Nanobody variants against Polynucleobacter endoribonuclease YbeY

The starting design was a 122-residue nanobody that sat across helices and strands of Polynucleobacter YbeY, using all three CDRs and some framework residues. Every structure and binding outcome reported here was computed, with no experimental measurement.

Target sequence: MPSQKYLVNTQFASTAIQNKWEPLLANAQLKKWIKAACKLPFEFTLRLVNAKEGLALNQAYRDGDHATNILTFSLNDEDSDLTKDTILADFVFCMPVIEKEAKAQGKEVLHHFIHLLVHGVLHAQGFDHEDPIEAEAMEALEIAILHRLKLENPYI

Starting design: QVQLQESGGGLVQPGGSLRLSCAASGFTISKFNMHWVRQAPEKGLEWVSTIWMFDGSTQYKDSVKGRFTVSRDNAKNTLYLQMNSLKPEDAAQYYCARTGLSGPRRRLRDYRGQGTQVTVSS

Predicted structure:
Amino acid sequence: MPSQKYLVNTQFASTAIQNKWEPLLANAQLKKWIKAACKLPFEFTLRLVNAKEGLALNQAYRDGDHATNILTFSLNDEDSDLTKDTILADFVFCMPVIEKEAKAQGKEVLHHFIHLLVHGVLHAQGFDHEDPIEAEAMEALEIAILHRLKLENPYI
Amino acid sequence: QVQLQESGGGLVQPGGSLRLSCAASGFTISKFNMHWVRQAPEKGLEWVSTIWMFDGSTQYKDSVKGRFTVSRDNAKNTLYLQMNSLKPEDAAQYYCARTGLSGPRRRLRDYRGQGTQVTVSS
Repeated sequence: MPSQKYLVNTQFASTAIQNKWEPLLANAQLKKWIKAACKLPFEFTLRLVNAKEGLALNQAYRDGDHATNILTFSLNDEDSDLTKDTILADFVFCMPVIEKEAKAQGKEVLHHFIHLLVHGVLHAQGFDHEDPIEAEAMEALEIAILHRLKLENPYI
Repeated sequence: QVQLQESGGGLVQPGGSLRLSCAASGFTISKFNMHWVRQAPEKGLEWVSTIWMFDGSTQYKDSVKGRFTVSRDNAKNTLYLQMNSLKPEDAAQYYCARTGLSGPRRRLRDYRGQGTQVTVSS
């Protein structure tokens, strides 16, 4: 009996966001990008939001005074065995921030989105970048994953 | 001290209904995304439903769409899960949860309650 599950749910916070982004974010495509970063079973929700909601979330969860590009929420508890349990997480993408960052960096918006998704998926698996050794390892892994997806190194 | 207390579980026949409650204290539920998750014996944790803080919009695992409804009563600081047309595969320990952000220097801890058991038997 196969025990592996790879589920992605997408929610667009407005019709405008949905019309603009849904054609680029087919479920099969999202699964392909996520599976490049996560070989364990997963259930993820991707919510795409505007700046007003992005600000509200960053204020509530981090006391932030601005919207940020991605917020990652793990639903697994601290004692979960991530090698055996399904990885459960929500990712909130603030699309206006992501668009602005991509333009400022001279990147394709979709490539910037994919990088942020890979970054969030690594965080959902317990990767951390507070420790310099862990940060270097996480960045190296991100670069390798993006290279397999034929995307540029985001740290150049 | 943040606490979540689930209640309302029990034994039902297939096709039956239950309403789960989750009383929250130590924080205001309307200021955070809230979730229902479940775990069957010897299985991993499974996401069921989310209610988003910003606009109260809801999202459901495909297998429960149309049968389950998440809601909140902000005056009572309580989250609910109305479960209709219950199936044997819905049998599990059900937990409500508030999640924190993943990554360094989390400001809020992840919390879930002790859970409430739902049993579906023919």

Residues are numbered sequentially along each chain, not by an antibody scheme. CDR1 lay against target A60, Y61 and L75, while CDR2 met target Q11, R47 and the helix carrying K52 to A60. CDR3 ran along target strand residues L71 to S74 and reached toward target H129 and E130. Each design was compared with the parent sequence, meaning the best one up to that point.

Design 1. R106G and L108V, both in CDR3, were together expected to help binding greatly. Binder R106 had made no stable contact, and the glycine only grazed target Y61, while valine rested against Y61 as leucine had. Binder R105 also came near the like-charged target R62. These contacts did not explain so large a gain, although smaller side chains may have let the loop settle more easily. Both mutations were carried forward.

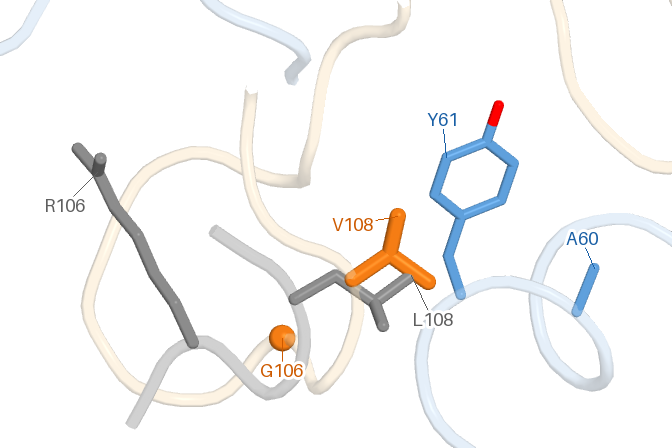
R106G and L108V near target A60 and Y61, with old side chains in gray, new ones in orange and target residues in blue. These views use one predicted model apiece and draw its polar contacts as dashes; the text goes by what most predictions agree on, which may be fewer bonds.

Design 2. S102I in CDR3 was expected to help. Isoleucine preserved the backbone hydrogen bond and packing with target T72, gave up serine's hydrogen bond to the target S74 backbone, and packed against target S74 and H123. Elsewhere, binder F32 gained contact with target A60, and the binder G106 backbone formed a hydrogen bond to target R62. A larger nonpolar surface probably suited this site better than a hydroxyl. This design became the parent sequence.

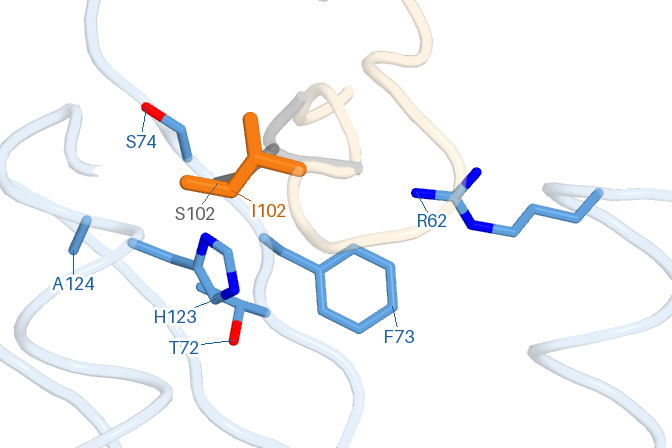
S102I among target R62, T72, F73, S74, H123 and A124.

Design 3. The CDR3 pair G100S and R107H was expected to hurt severely. Serine kept the backbone hydrogen bond with target S74. Binder R107 had lain against target E78, whereas histidine only brushed target E130, and the bond from binder G106 to target R62 disappeared. Losing a positive charge near acidic residues or losing glycine's flexibility could have been responsible, but the two were not separated. Neither mutation was kept.

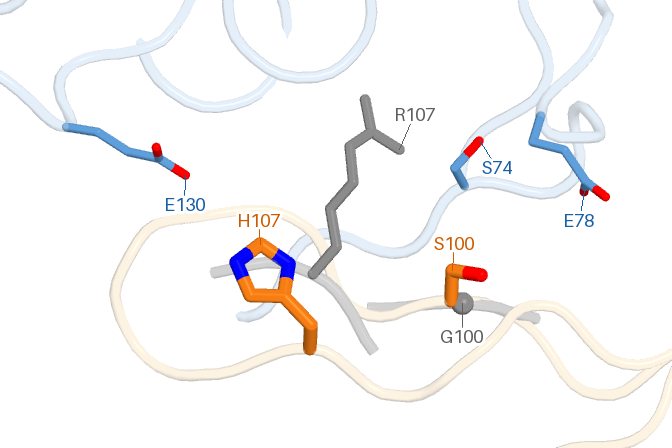
G100S and R107H with target S74, E78 and E130.

Design 4. Restoring the original leucine through V108L was expected to hurt. Valine had lightly touched target Y61 and R62, but leucine found no lasting partner, and binder G106 again lost its bond to target R62. This single reversion showed that valine contributed in the current background, perhaps by accommodating the loop's shape more than by touching the target. Valine stayed.

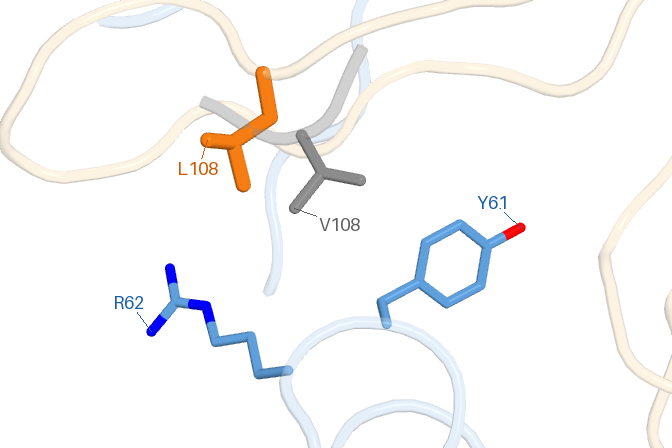
V108L beside target Y61 and R62.

Design 5. V108I, at the same position, was also expected to hurt. Isoleucine packed against target R62, and binder R107 gained a hydrogen bond to target S74, yet the bond between binder G106 and target R62 was lost. Both larger replacements thus removed the same bond, suggesting that one extra carbon was enough to shift the loop. The parent sequence was retained.

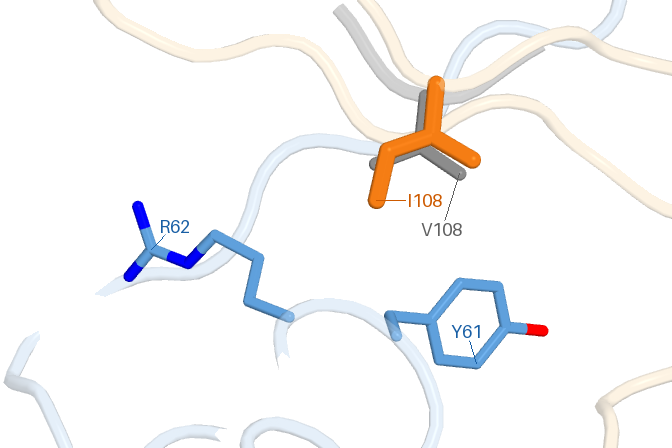
V108I beside target Y61 and R62.

Design 6. In CDR2, Q59Y was expected to hurt badly. Glutamine had rested against Q11 on a target strand, but with tyrosine the nanobody could not be placed reliably, leaving no new contacts to interpret. A bulky aromatic ring may have fitted this polar surface poorly. The mutation was dropped.

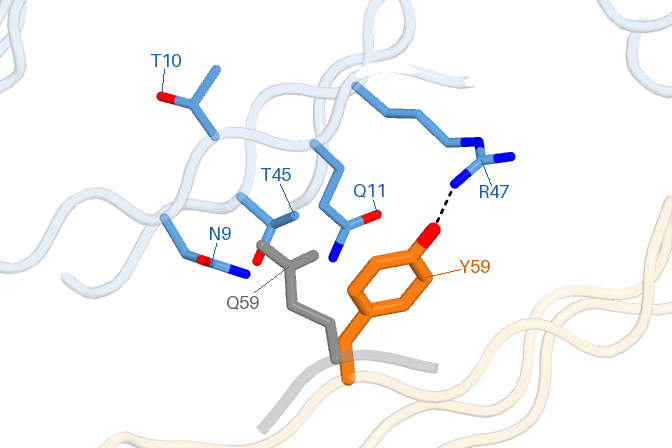
Q59Y with target N9, T10, Q11, T45 and R47.

Design 7. S57D, also in CDR2, was expected to hurt substantially. Serine's hydrogen bond to target R47 gave way to a salt bridge with that residue and a hydrogen bond to target Q11, and binder W47 gained contact with target L75. These apparently favorable contacts did not account for the result. Binder D55 already paired with target R47, so a second carboxylate may have added repulsion and a cost for shedding water. Serine was retained.

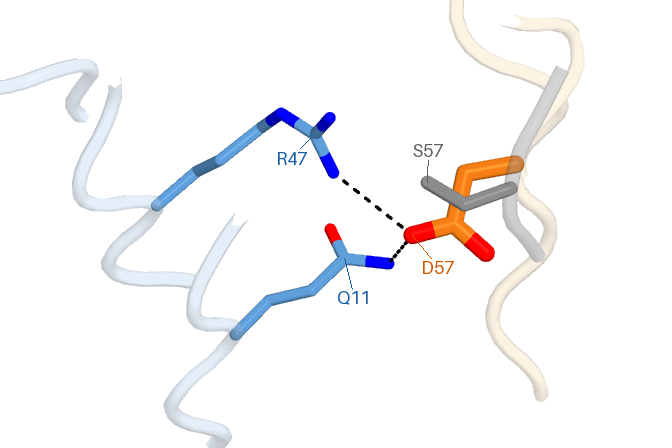
S57D beside target Q11 and R47.

Design 8. Shortening a CDR3 side chain with L101A was expected to hurt greatly. Leucine had packed among target Y61, R62, L71 and F73, and alanine no longer reached L71. Three other interactions vanished: binder T99 against target F73, and the backbone hydrogen bonds from binder G100 and G106 to target S74 and R62, respectively. Leucine's bulk probably anchored the surrounding loop in this largely hydrophobic site, and it remained in the parent sequence.

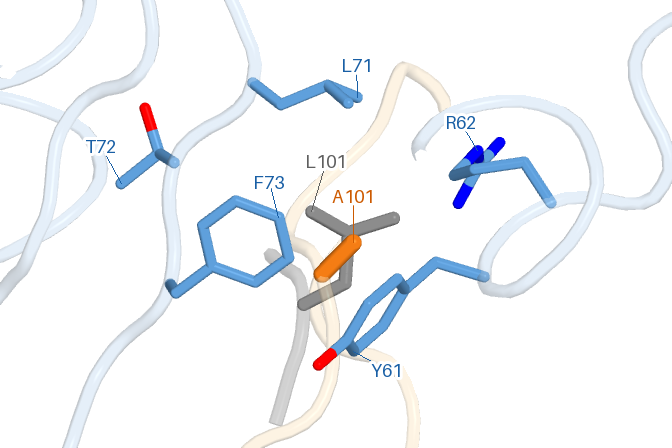
L101A among target Y61, R62, L71, T72 and F73.

Design 9. Shortening another CDR3 side chain with T99A was expected to help. Threonine had contacted target F73, S74 and L75, while alanine kept only the two hydrophobic partners, F73 and L75. Binder W52 also lost contact with target V92. The gain came without added contacts, possibly because a methyl group suited these nonpolar neighbors better than a branched side chain bearing a hydroxyl. T99A joined the parent sequence.

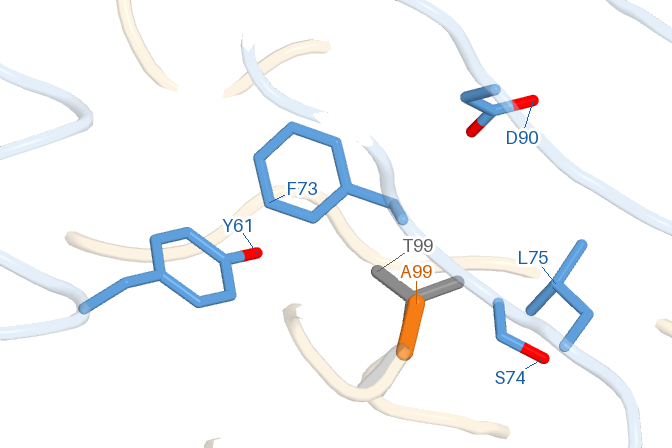
T99A with target Y61, F73, S74, L75 and D90.

Design 10. Combining A97I and G100A in CDR3 was expected to make little difference. Binder position 97 only skimmed target L75 with either side chain, and A100 preserved the backbone hydrogen bond with target S74. Binder R112 gained packing against target D77, and binder D55 was no longer close to the like-charged target E53. Glycine therefore seemed dispensable at position 100, at least in this pairing. Neither mutation was adopted.

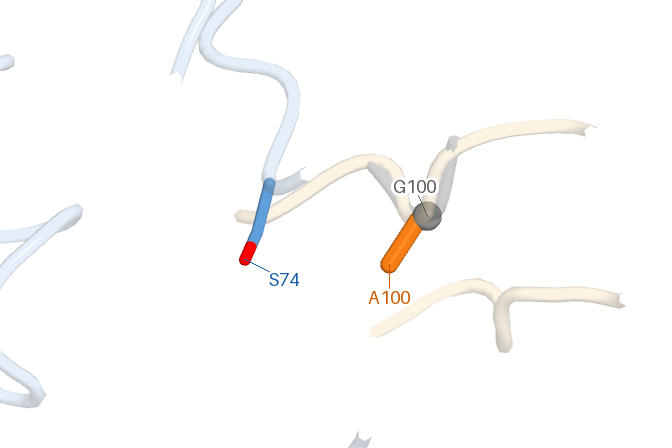
G100A beside target S74.

Design 11. F54L in CDR2 was expected neither to help nor to hurt appreciably. Phenylalanine had lain against target helix residues K52, E53 and A56, and leucine retained the first two. An aliphatic side chain apparently covered this surface about as well as a ring did. The parent sequence was unchanged.

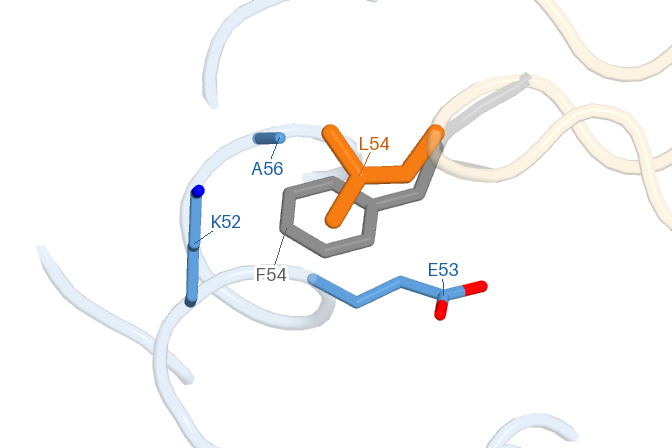
F54L beside target K52, E53 and A56.

Design 12. The CDR1 mutation N33R was expected to hurt severely. Binder N33 had formed a backbone hydrogen bond to target Y61, whereas the arginine design yielded no dependable binding arrangement. Although a backbone bond needs no particular side chain, a long, charged one may have lacked room here. The mutation was discarded.

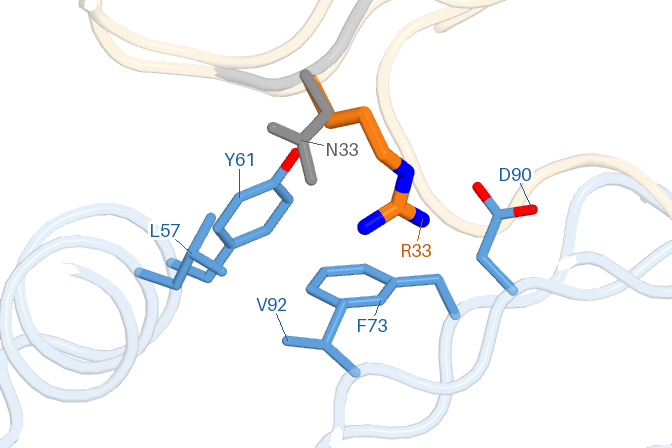
N33R laid onto the parent sequence's pose, with target L57, Y61, F73, D90 and V92.

Design 13. W52M in CDR2 and A99G in CDR3 were jointly expected to hurt a great deal. Tryptophan had hydrogen-bonded to target Q11 and packed against target Q11, T45, R47 and D90, while alanine had touched target F73 and L75. The new complex was too uncertain for contacts to be assigned. Loss of the broad indole ring, the alanine methyl or both could have been responsible. Neither mutation was carried forward.

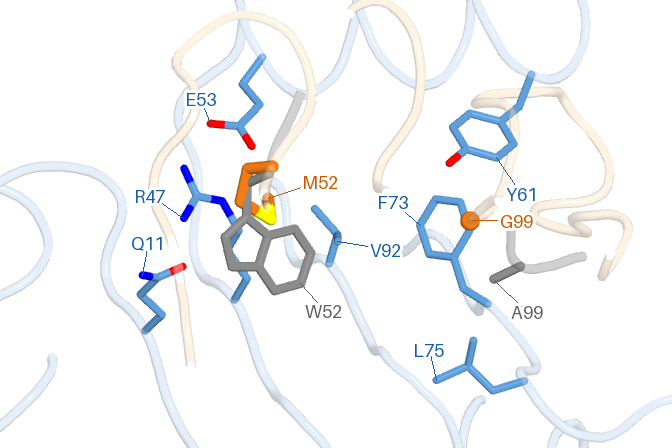
W52M and A99G laid onto the parent sequence's pose, with target Q11, R47, E53, Y61, F73, L75 and V92.

Design 14. With L101I and D110H in CDR3, expected binding stayed about the same. Isoleucine kept target Y61, R62 and F73 but lost L71. Binder D110 had packed against target D77; histidine retained that contact, reached target L75, and hydrogen-bonded to target D77 and the S74 backbone. Binder R105 also gained a backbone hydrogen bond to target R62. Gains may have offset losses, or both mutations may have been neutral. The parent sequence stood.

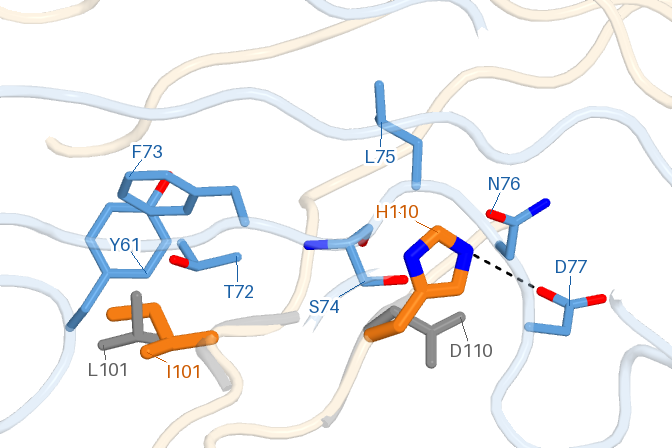
L101I and D110H with target Y61 and T72 through D77.

Design 15. Q59N in CDR2 was expected to have little effect. Glutamine had hydrogen-bonded to the target T10 backbone, whereas asparagine bonded to target Q11 and T45, and both packed against Q11. Meanwhile, target Q11 lost its packing with binder W52 and its hydrogen bond to the binder T58 backbone. The exchange appeared roughly even, suggesting that this site accepted either amide more readily than tyrosine. Glutamine was kept.

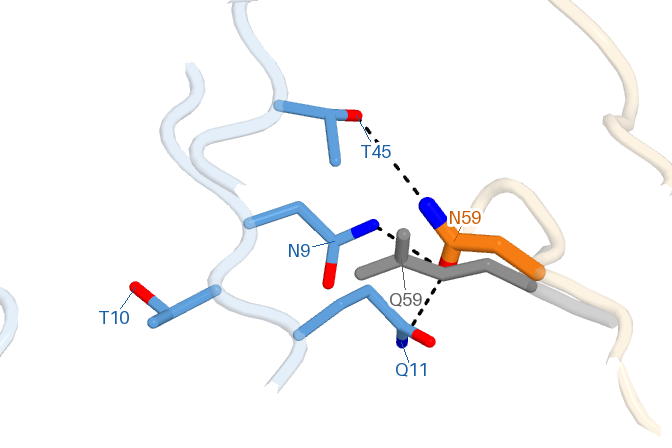
Q59N with target N9, T10, Q11 and T45.

The best overall was design 9, carrying T99A, S102I, R106G and L108V. Together these CDR3 mutations were expected to help binding greatly relative to the start, and the interface was modelled with confidence.

Final sequence: QVQLQESGGGLVQPGGSLRLSCAASGFTISKFNMHWVRQAPEKGLEWVSTIWMFDGSTQYKDSVKGRFTVSRDNAKNTLYLQMNSLKPEDAAQYYCARAGLIGPRGRVRDYRGQGTQVTVSS

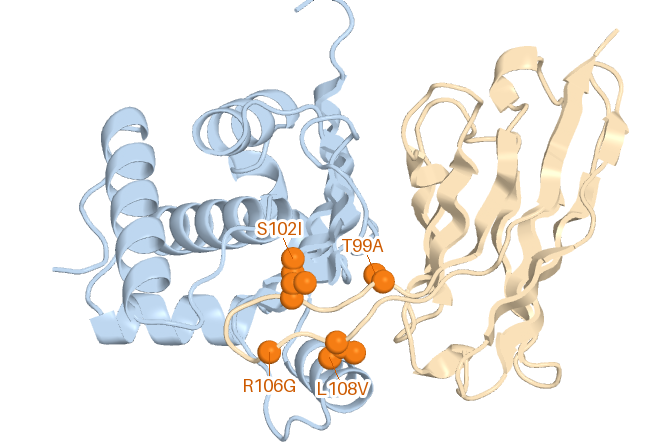
The final complex, with the target in pale blue, the binder in pale orange and side chains that differ from the start as orange spheres.

Against YbeY, the predictions favored a CDR3 that paired its backbone with target T72 and S74 and placed sizeable nonpolar side chains at binder positions 101 and 102, facing target Y61, F73 and H123. Around these they favored small residues: alanine at 99, and valine at 108 alongside glycine at 106, whose backbone bonded to target R62. In CDR2, the favored arrangement set binder W52 and an amide at 59 against target Q11, with binder D55 and a neutral S57 at target R47. Either phenylalanine or leucine served at binder position 54.

The predictions disfavored arginine at binder position 33, aspartate at 57, tyrosine at 59, alanine at 101, and leucine or isoleucine at 108, as well as the pairs G100S with R107H and W52M with A99G. Extra hydrogen bonds or salt bridges alone were an unreliable guide to better predicted binding.